# Reading a Binder Interface on Ribonuclease VapC, One Variant at a Time

The target is ribonuclease VapC, the toxin half of a bacterial toxin–antitoxin pair. The binder, an 82-residue minibinder, covers a patch built from helices, strands and the loops between them. The patch is mixed: leucines, valines and a tryptophan offer greasy contact, while acidic and basic side chains lie close by.

Target sequence: MTHGVDTDFLVAVEIRDHPFHRGADQLLTRLLRDGHDLAVAPQTLAEFIHVVTDAKRMPQPLSISEAIQKAENWWHAVEVQRVFPDGQVVNDFLGWLASHHLGRKRLLDTMLASTFKHAGVMRLITNNERDYAVFGCFEIVTYGS

Starting binder sequence: RRREYYGFVARQLARAARRGYRFLIFLDDPDDPDKRALGAAINAGDEAATRRLMERFVEDPRYDEDLEFLERAFRRYLARAQ

Co-folded model of the target and the binder:
Amino acid sequence: MTHGVDTDFLVAVEIRDHPFHRGADQLLTRLLRDGHDLAVAPQTLAEFIHVVTDAKRMPQPLSISEAIQKAENWWHAVEVQRVFPDGQVVNDFLGWLASHHLGRKRLLDTMLASTFKHAGVMRLITNNERDYAVFGCFEIVTYGS
Amino acid sequence: RRREYYGFVARQLARAARRGYRFLIFLDDPDDPDKRALGAAINAGDEAATRRLMERFVEDPRYDEDLEFLERAFRRYLARAQ
Repeated sequence: MTHGVDTDFLVAVEIRDHPFHRGADQLLTRLLRDGHDLAVAPQTLAEFIHVVTDAKRMPQPLSISEAIQKAENWWHAVEVQRVFPDGQVVNDFLGWLASHHLGRKRLLDTMLASTFKHAGVMRLITNNERDYAVFGCFEIVTYGS
Repeated sequence: RRREYYGFVARQLARAARRGYRFLIFLDDPDDPDKRALGAAINAGDEAATRRLMERFVEDPRYDEDLEFLERAFRRYLARAQ
């Protein structure tokens, strides 16, 4: 089964000092050993690079070159299905913002959720369970509690 | 037989990486620096380093499940490389 991932999961996997690193790594390894795949959207790679290079967020920020290398590894991984937003995804994204009264802090995760829904990716790996549960169509797998 | 097979797998994983494919199997394993080194060698397309590290895994029963995991990664590559 294909599992959608968000930016926080990529950061947790890639940053060894991250508080959820061990849980994210164990979950990823278990899923891949069991024959599951991951779904990655292109906007998540951009957000990943933005987060891990930000000295305000990271005690030891990656260089831009290091972050690009890690993003390329995810994008070209044989375990990764690439998923892309299209016009119908945008319609659903805008509709979800309106119907659930979601504000400016919910733009990126709602676009991601609508991208996964349209790709048939109905299982998500995220510690932001409440944020994705509101859409009512995903099974949530967490990696740190 | 077993050593020869995983030598073939090592060669194919390194070739896959030189063709632009990547593998997630040993990203940041905090408990095993040899797994991390093997994952890095594979994704760098370094056939000699990949083979050398896999030979150590083949001789140590602790890594039997990791070798099966690597074989699964190779099968995923074959399914994608069309």

Every structure and outcome here is computed; none comes from a binding experiment.

The binder meets this patch with two main stretches. One is a loop, from Tyr21 to Asp31, which reaches the target's Trp74, Val78 and Glu79. The other is its fourth helix, from Glu65 to Arg80, which runs past Arg33, Asp37 and Val78. The starting design is the first "best design so far", and each variant is built on whichever design holds that place.

## 1. Arg72→Glu, Ala73→Gln, Arg80→Leu

How would you classify this helix 4 variant: affinity-enhancing, affinity-reducing or neutral toward the target?

Result: predicted neutral. The starting design stays the best so far.

Binder Arg72 rests against target Gly35, whereas Glu72 only grazes Arg33. Gln73 gains a hydrogen bond to Glu79, which Ala73 merely brushes. Arg80's side chain bonds to the backbone of Val78 and Val80; Leu80 gives that up for greasy contact with Val78. Gains and losses may roughly cancel.

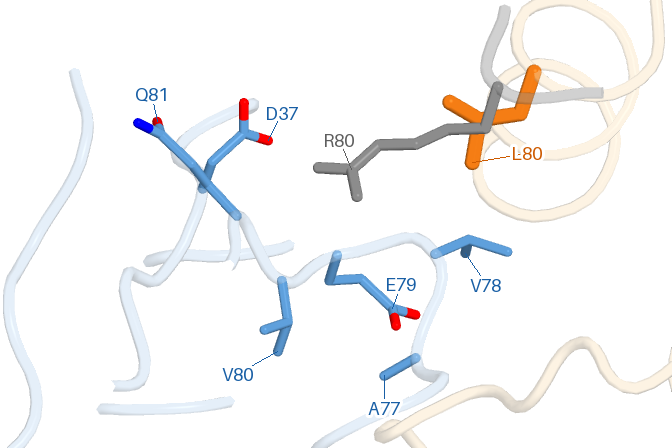
Close-up of Arg80→Leu with target residues Asp37, Val78, Glu79 and Val80; the old side chain is gray, the new one orange and the target's residues blue. Here and below, any dashes link polar atoms that lie close in one sampled model; the description keeps to bonds found in a majority of the models.

## 2. Arg76→His, Arg80→Thr

Does this variant bind the target more or less avidly than the best design so far?

Result: less avidly, by prediction. The best design is unchanged.

Arg76, on helix 4, forms a salt bridge with target Asp37, bonds to the backbone of His36 and lies against Val78 and Glu79. His76 keeps Val78, now with a hydrogen bond to its backbone, but loses the rest. Thr80 drops both of Arg80's backbone bonds. Losing so much polar contact at once may be the cost.

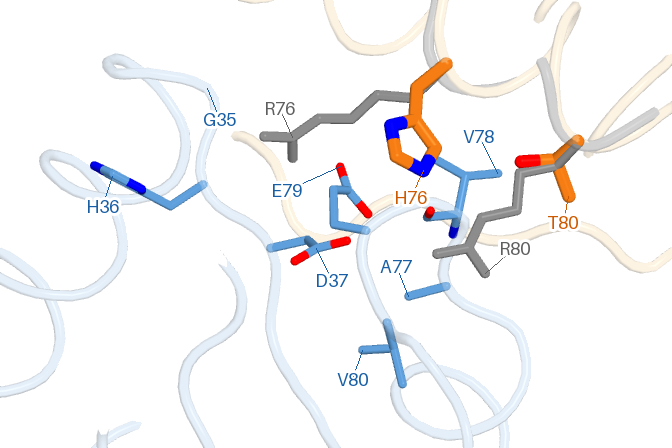
Close-up of Arg76→His and Arg80→Thr with target residues His36, Asp37, Val78 and Val80.

## 3. Phe23→Met, Tyr77→Met

Is this pair of mutations tolerated without loss of affinity?

Result: no, affinity is predicted to fall. The best design stays.

Phe23, in the loop, lies flush against target Val78; Met23 only skims Val78 and Glu79. On helix 4, Tyr77 and Met77 both make slight contact with Val78. The weaker contact at position 23 is a plausible reason, though the mutations were not separated.

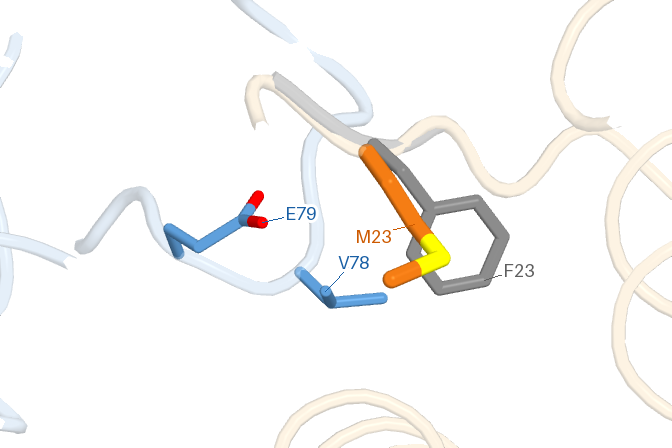
Close-up of Phe23→Met with target residues Val78 and Glu79.

## 4. Asp28→Glu, Arg36→Asn, Arg80→His

Does this variant help or hurt?

Result: it hurts, according to the prediction. The best design stays.

In the loop, Asp28 touches target Arg16 and His21; Glu28 forms a salt bridge with Arg16 but leaves His21. Asn36, on helix 2, has no lasting contact, which removes Arg36's like charge from near Arg16. His80 keeps a bond to the backbone of Val78 but not Val80. Binder Ile25 even gains contact with Leu32 and a backbone hydrogen bond to Glu79. These contacts do not explain the drop.

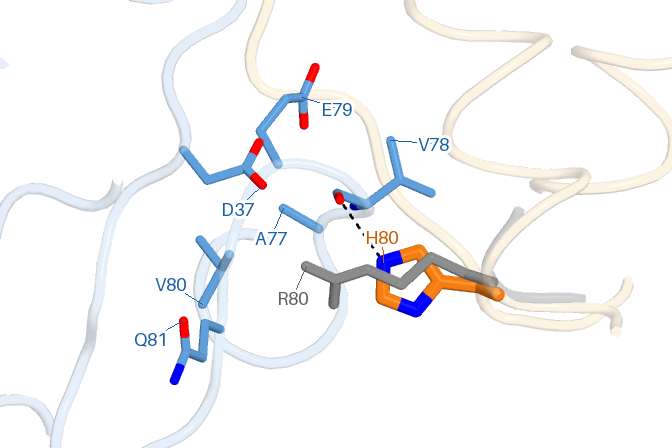
Close-up of Arg80→His with target residues Asp37, Val78 and Val80.

## 5. Phe23→Trp, Leu27→Ser, Asp29→Met

Affinity-enhancing, affinity-reducing or neutral: where does this loop variant belong?

Result: predicted affinity-reducing. The best design stays.

Trp23 still covers target Val78. Leu27 lightly touches Val13, Glu14 and Trp74, while Ser27 touches nothing steadily. Met29 brushes Asp25 much as Asp29 does. Elsewhere, Asp28 loses His21, Arg72 loses Gly35, and Arg76 trades Val78 for Gly35. Those scattered shifts may contribute, but no single mutation can be blamed.

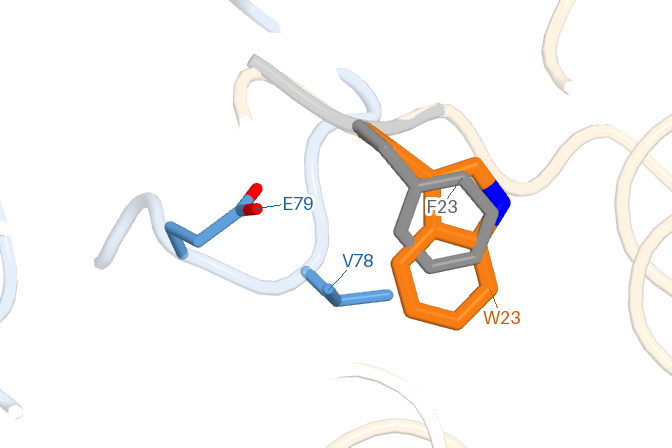
Close-up of Phe23→Trp with target residues Val78 and Glu79.

## 6. Leu24→Asn, Lys35→Glu

Would you expect this variant to bind more or less avidly than the best design so far?

Result: far less avidly, by prediction. The best design stays.

Leu24 sits in the loop against target Trp74, Ala77 and Glu79, and its backbone bonds to Glu79. Lys35, on helix 2, lies near the like-charged Arg33. The variant's modelled placement is too uncertain to read new contacts. A polar side chain replacing a greasy one beside Trp74 is a plausible cause, but Lys35→Glu came with it.

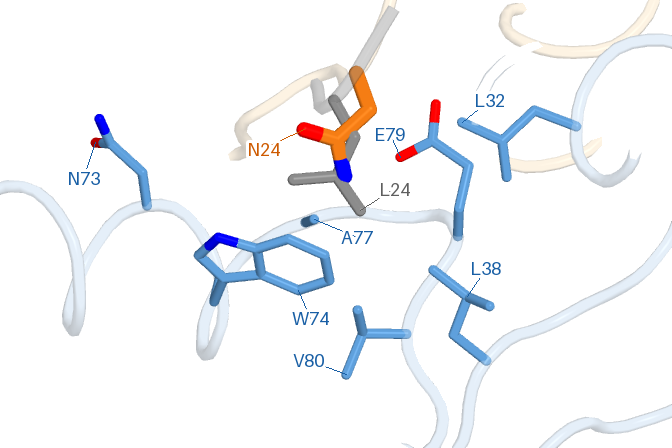
Close-up of Leu24→Asn with target residues Leu32, Trp74, Ala77 and Glu79.

## 7. Leu24→Met, Leu27→Ala, Arg76→Phe

Are these three mutations tolerated without loss of affinity?

Result: no, a large loss is predicted. The best design stays.

Met24 keeps Leu24's contacts and adds target Leu32 and Leu38. Ala27 loses Leu27's light touches. Phe76 lies against Gly35, Asp37, Val78 and Glu79 but cannot replace Arg76's salt bridge with Asp37. Arg80 picks up that salt bridge instead, while Asp28 leaves His21 and nears the like-charged Asp25. An uncharged aromatic ring beside Asp37 may suit the site poorly.

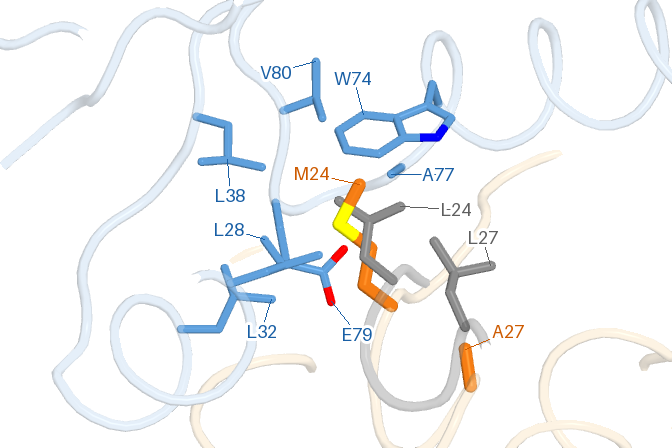
Close-up of Leu24→Met and Leu27→Ala with target residues Leu32, Leu38, Trp74 and Glu79.

## 8. Leu24→Val, Ala73→Arg

Does this variant help or hurt?

Result: it is predicted to hurt. The best design stays.

Val24 keeps target Trp74, Glu79 and the backbone bond, and reaches Leu28 and Leu32, but loses Ala77. Arg73 forms a new salt bridge with Glu79. Meanwhile Asp28 leaves His21 and Arg72 leaves Gly35. The smaller Val24 may fill its site less well, and the added salt bridge does not rescue the pair.

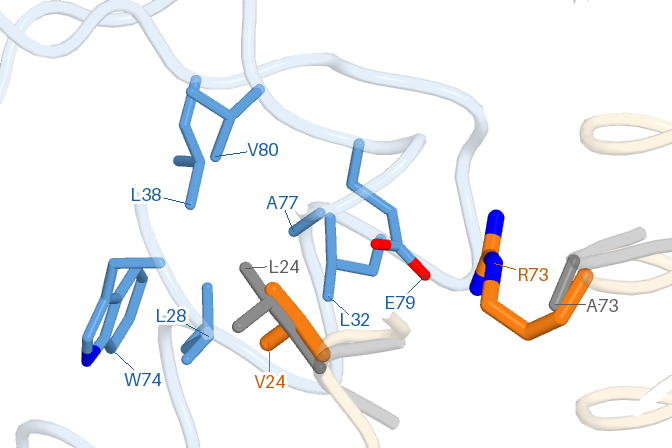
Close-up of Leu24→Val and Ala73→Arg with target residues Leu28, Leu32, Trp74 and Glu79.

## 9. Arg72→His, Arg76→His

How would you classify this double histidine variant on helix 4?

Result: predicted affinity-reducing. The best design stays.

His72 gives up target Gly35 and only grazes Leu32 and Arg33. His76 still covers Val78 and Glu79 but loses the salt bridge with Asp37 and the bond to His36's backbone. Tyr77 gains fuller contact with Val78. The lost polar contacts may outweigh that gain.

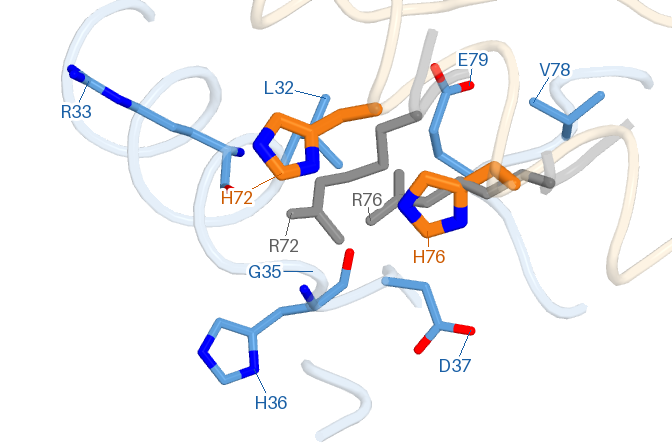
Close-up of Arg76→His and Arg72→His with target residues Arg33, Gly35, Asp37 and Val78.

## 10. Phe69→Tyr, Arg76→Glu

More avidly or less avidly than the best design so far?

Result: less avidly, by prediction. The best design stays.

On helix 4, Tyr69 keeps target Leu32 and gains a hydrogen bond to Glu79, but loses Arg33. Glu76 retains only Val78. Ile25 adds a backbone bond to Glu79. Position 76 lies near acidic Asp37 and Glu79, so a negative charge there is a likely handicap.

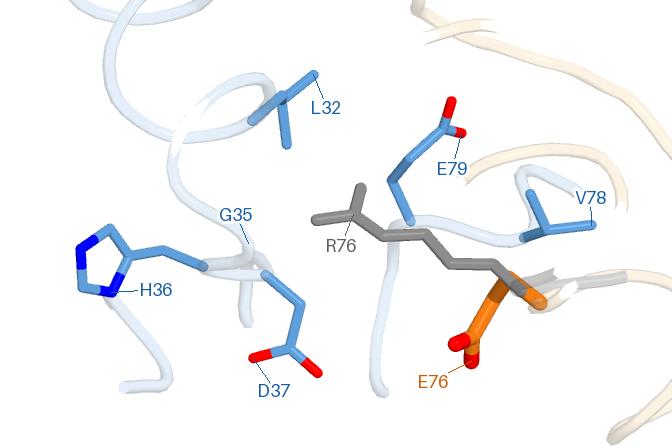
Close-up of Arg76→Glu with target residues His36, Asp37, Val78 and Glu79.

## 11. Leu24→Met, Tyr77→Phe

Is this pair tolerated without loss of affinity?

Result: yes, with predicted affinity about unchanged. The best design stays.

Met24 keeps all of Leu24's contacts and adds target Leu32 and Leu38. Phe77 grazes Val78 just as Tyr77 does. Both replacements resemble the originals in size and greasiness, which may be why little changes.

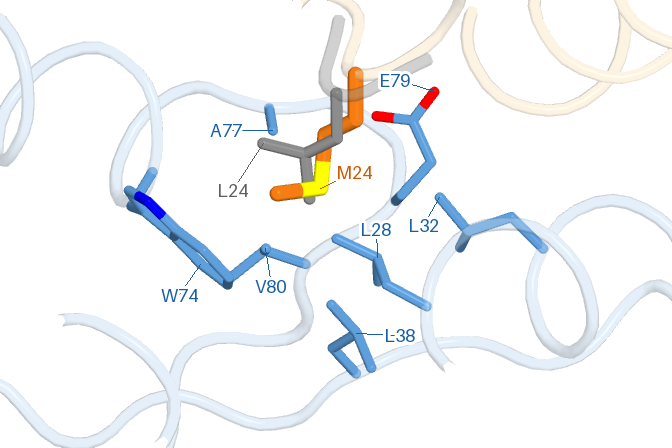
Close-up of Leu24→Met with target residues Leu32, Leu38, Trp74 and Glu79.

## 12. Leu27→Gln, Arg76→Lys

Does this variant help or hurt?

Result: it helps, by prediction. Both mutations are carried forward in a new best design.

Gln27 makes only light contact with target Val13, Glu14 and Leu28. Lys76 keeps the salt bridge with Asp37 and the contacts with Val78 and Glu79, and its side chain bonds to the backbone of Gly35 as well as His36. Asp28 now sits near the like-charged Asp25. Keeping a positive charge by Asp37 may help, but the two mutations were not tested apart.

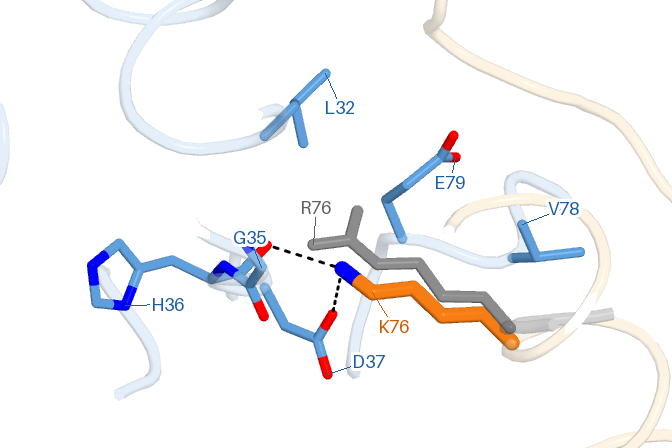
Close-up of Arg76→Lys with target residues Gly35, His36, Asp37 and Val78.

## 13. Gly20→Asn, Leu24→Ala, Asp28→Leu

Enhancing, reducing or neutral: how would you classify this loop variant?

Result: predicted affinity-reducing. The best design stays.

Asn20 gains a hydrogen bond to target His76. Ala24 keeps its backbone bond to Glu79 but loses Trp74 and Ala77. Binder Leu28 swaps Asp28's polar contacts with Arg16 and His21 for Asp25, Thr29 and the target's own Leu28. Farther away, the salt bridge between Asp66 and Arg33 disappears. The shrunken side chain at 24 is a plausible part of the cost.

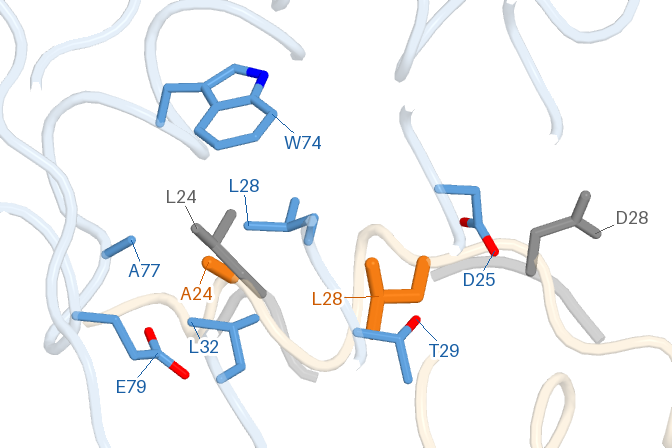
Close-up of Leu24→Ala and Asp28→Leu with target residues Asp25, Leu28, Trp74 and Glu79.

## 14. Phe26→Val, Ala73→Gln, Tyr77→Phe

Does this variant bind more or less avidly than the best design so far?

Result: less avidly, by prediction. The best design stays.

Val26, in the loop, loses Phe26's slight touch on target Arg33. Gln73 gains a hydrogen bond to Glu79, and Phe77 still skims Val78. Asp28 moves away from the like-charged Asp25. The contacts leave the decline largely unexplained.

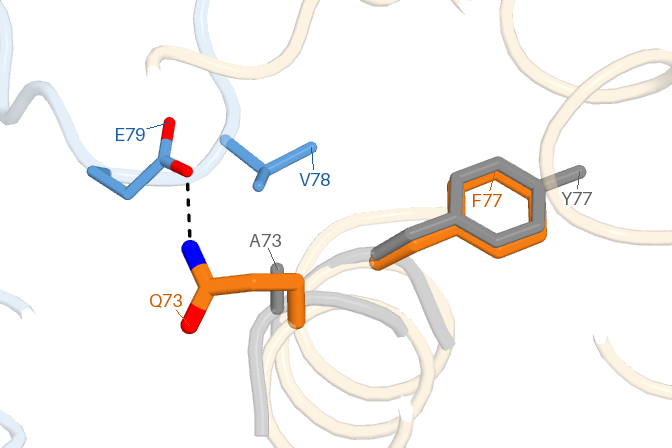
Close-up of Ala73→Gln and Tyr77→Phe with target residues Val78 and Glu79.

## 15. Asp28→Tyr, Pro30→Glu, Lys76→Met

Are these three mutations tolerated without loss of affinity?

Result: yes, and predicted affinity even improves. All three are carried forward in a new best design.

Tyr28 covers target Val13, Glu14 and Leu28, with hydrogen bonds to Glu14 and, through its backbone, Thr29. Glu30 forms a salt bridge with Arg33; Pro30 only brushes Arg22. Met76 keeps Val78 and Glu79 but gives up Lys76's polar contacts. Leu24 gains Leu32, and the backbones of Ile25 and Asp29 bond to Glu79 and Asp25. The new loop contacts may outweigh the loss at 76.

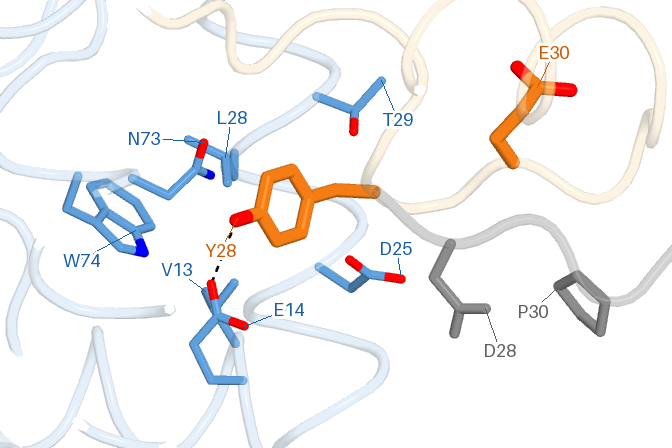
Close-up of Asp28→Tyr and Pro30→Glu with target residues Val13, Glu14, Leu28 and Thr29.

## 16. Leu24→Ala, Asp29→Asn, Arg80→Tyr

Does this variant help or hurt?

Result: it hurts badly, by prediction. The best design stays.

The best design has Leu24 against target Leu32, Trp74, Ala77 and Glu79, Asp29 bonded through its backbone to Asp25, and Arg80 in a salt bridge with Asp37. No trustworthy placement emerges for the variant, so its contacts cannot be compared. Lost bulk at 24 and lost charge at 80 are both plausible contributors.

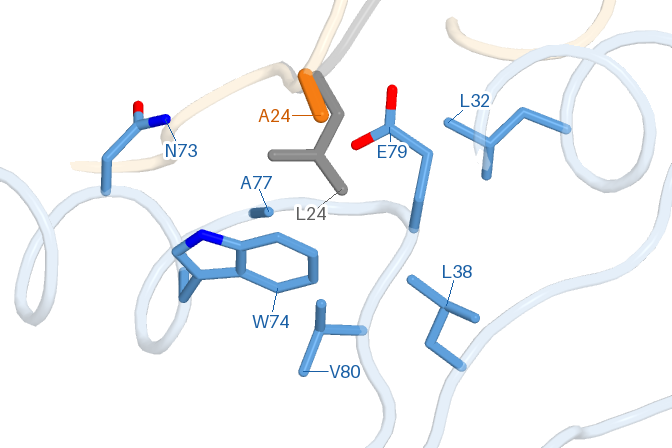
Close-up of Leu24→Ala, laid onto the earlier design's pose, with target residues Leu32, Trp74, Ala77 and Glu79.

## 17. Arg1→Lys, Gln27→Leu, Tyr28→Ala

How would you classify this variant?

Result: predicted strongly affinity-reducing. The best design stays.

Position 1 has no lasting target contact either way. Leu27 gains target Val13 and Trp74. Ala28 touches Asp25 but loses everything Tyr28 held: Val13, Glu14, Leu28 and Thr29. Leu24 also leaves Leu32, and Asp29 leaves Asp25. Removing the large aromatic side chain is a plausible main cost, although Gln27→Leu is not excluded.

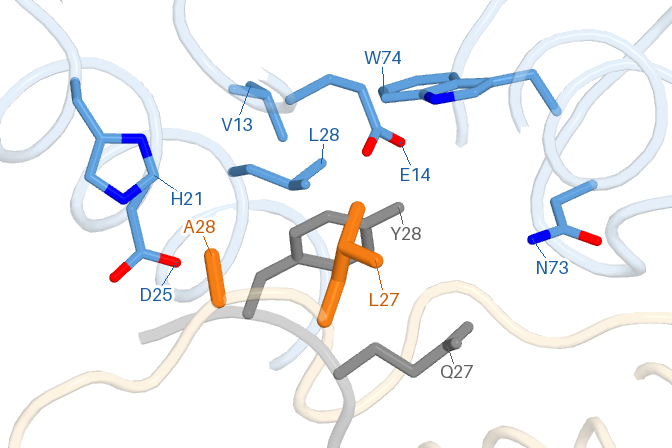
Close-up of Tyr28→Ala and Gln27→Leu with target residues Val13, Glu14, Leu28 and Trp74.

## 18. Asp29→Ser, Met76→Leu, Tyr77→Ala

More avidly or less avidly than the best design so far?

Result: far less avidly, by prediction. The best design stays.

Ser29 only brushes target Asp25, losing Asp29's backbone bond there and its contacts with Gln26 and Thr29. Leu76 keeps Val78 but not Glu79, and Ala77 barely reaches Val78. Glu30 also loses its salt bridge with Arg33. Smaller side chains may weaken the contact, but the shares cannot be divided.

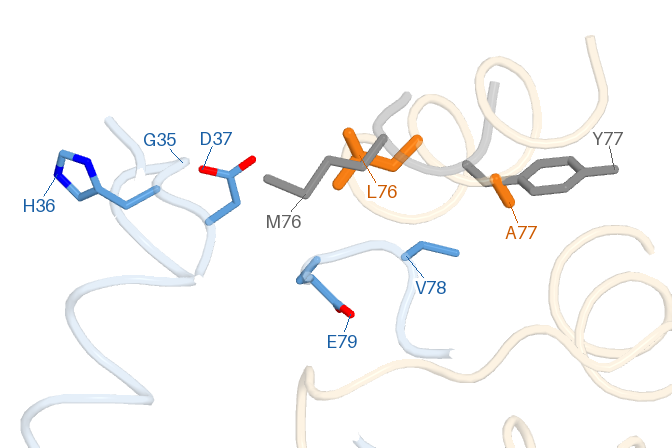
Close-up of Met76→Leu and Tyr77→Ala with target residues Asp37, Val78 and Glu79.

## 19. Phe23→Met, Arg72→Met

Is this pair tolerated without loss of affinity?

Result: no, a large loss is predicted. The best design stays.

Met23 again reduces Phe23's firm contact with target Val78 to a light touch. Arg72's side chain bonds to the backbone of Arg33; Met72 merely lies against that residue. Met76 loses Val78 too. Weaker cover of Val78 and the missing hydrogen bond may both matter.

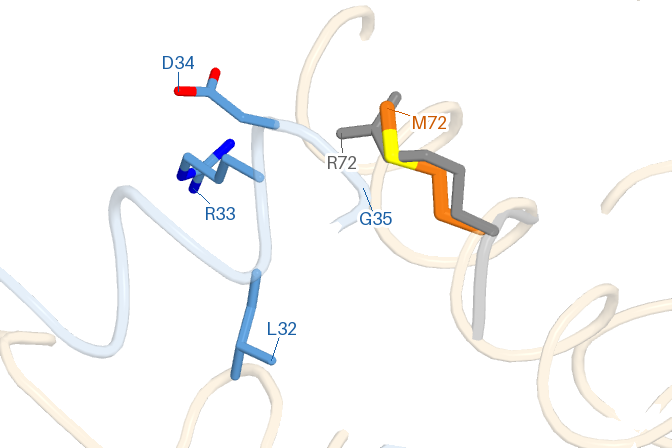
Close-up of Arg72→Met with target residues Leu32, Arg33 and Gly35.

## The best design overall

The variant from section 15 remains the best. It carries Leu27→Gln, Asp28→Tyr, Pro30→Glu and Arg76→Met, and is predicted to bind far better than the starting design.

Final binder sequence: RRREYYGFVARQLARAARRGYRFLIFQYDEDDPDKRALGAAINAGDEAATRRLMERFVEDPRYDEDLEFLERAFRMYLARAQ

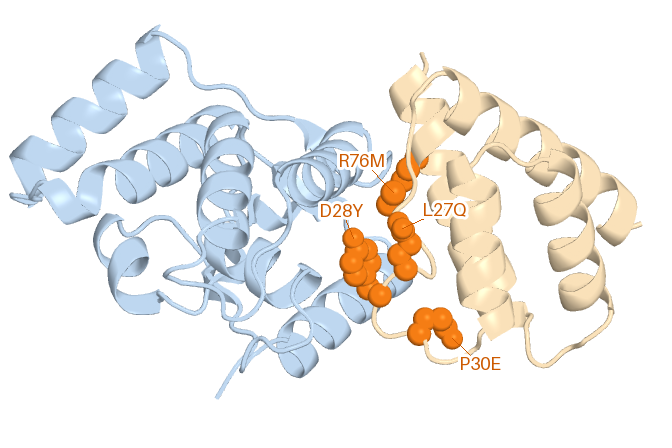
The whole final complex, with the target pale blue, the binder pale orange and the side chains that differ from the start shown as orange spheres.

## What this target wants from a binder

The predictions favor a greasy, fairly long side chain at binder position 24, against target Leu32, Trp74 and Ala77. Leu serves well, and Met matches it in one variant; Val, Ala and Asn appear only in weaker ones. Position 23 favors Phe over Val78: both Met variants decline, and so does the one with Trp, always alongside other mutations.

At 28, Tyr is the favored choice, reaching Val13, Glu14 and Leu28. Glu, Leu and Ala there all accompany losses. Glu30 suits basic Arg33, and Asp29 is best kept, though neither has been isolated.

Position 76 is subtler. Lys and then Met accompany gains, so a salt bridge with Asp37 is not essential once the loop contacts are in place. His, Glu, Phe and Leu accompany losses, and Glu adds negative charge to an acidic neighborhood. Arg80 is worth keeping for Asp37 and the backbone of Val78 and Val80, although Leu was neutral in one early combination.

Avoid shrinking the side chains at 24 and 28, and do not count on an extra polar contact to compensate: new bonds to Glu79 from position 73 never brought a predicted gain.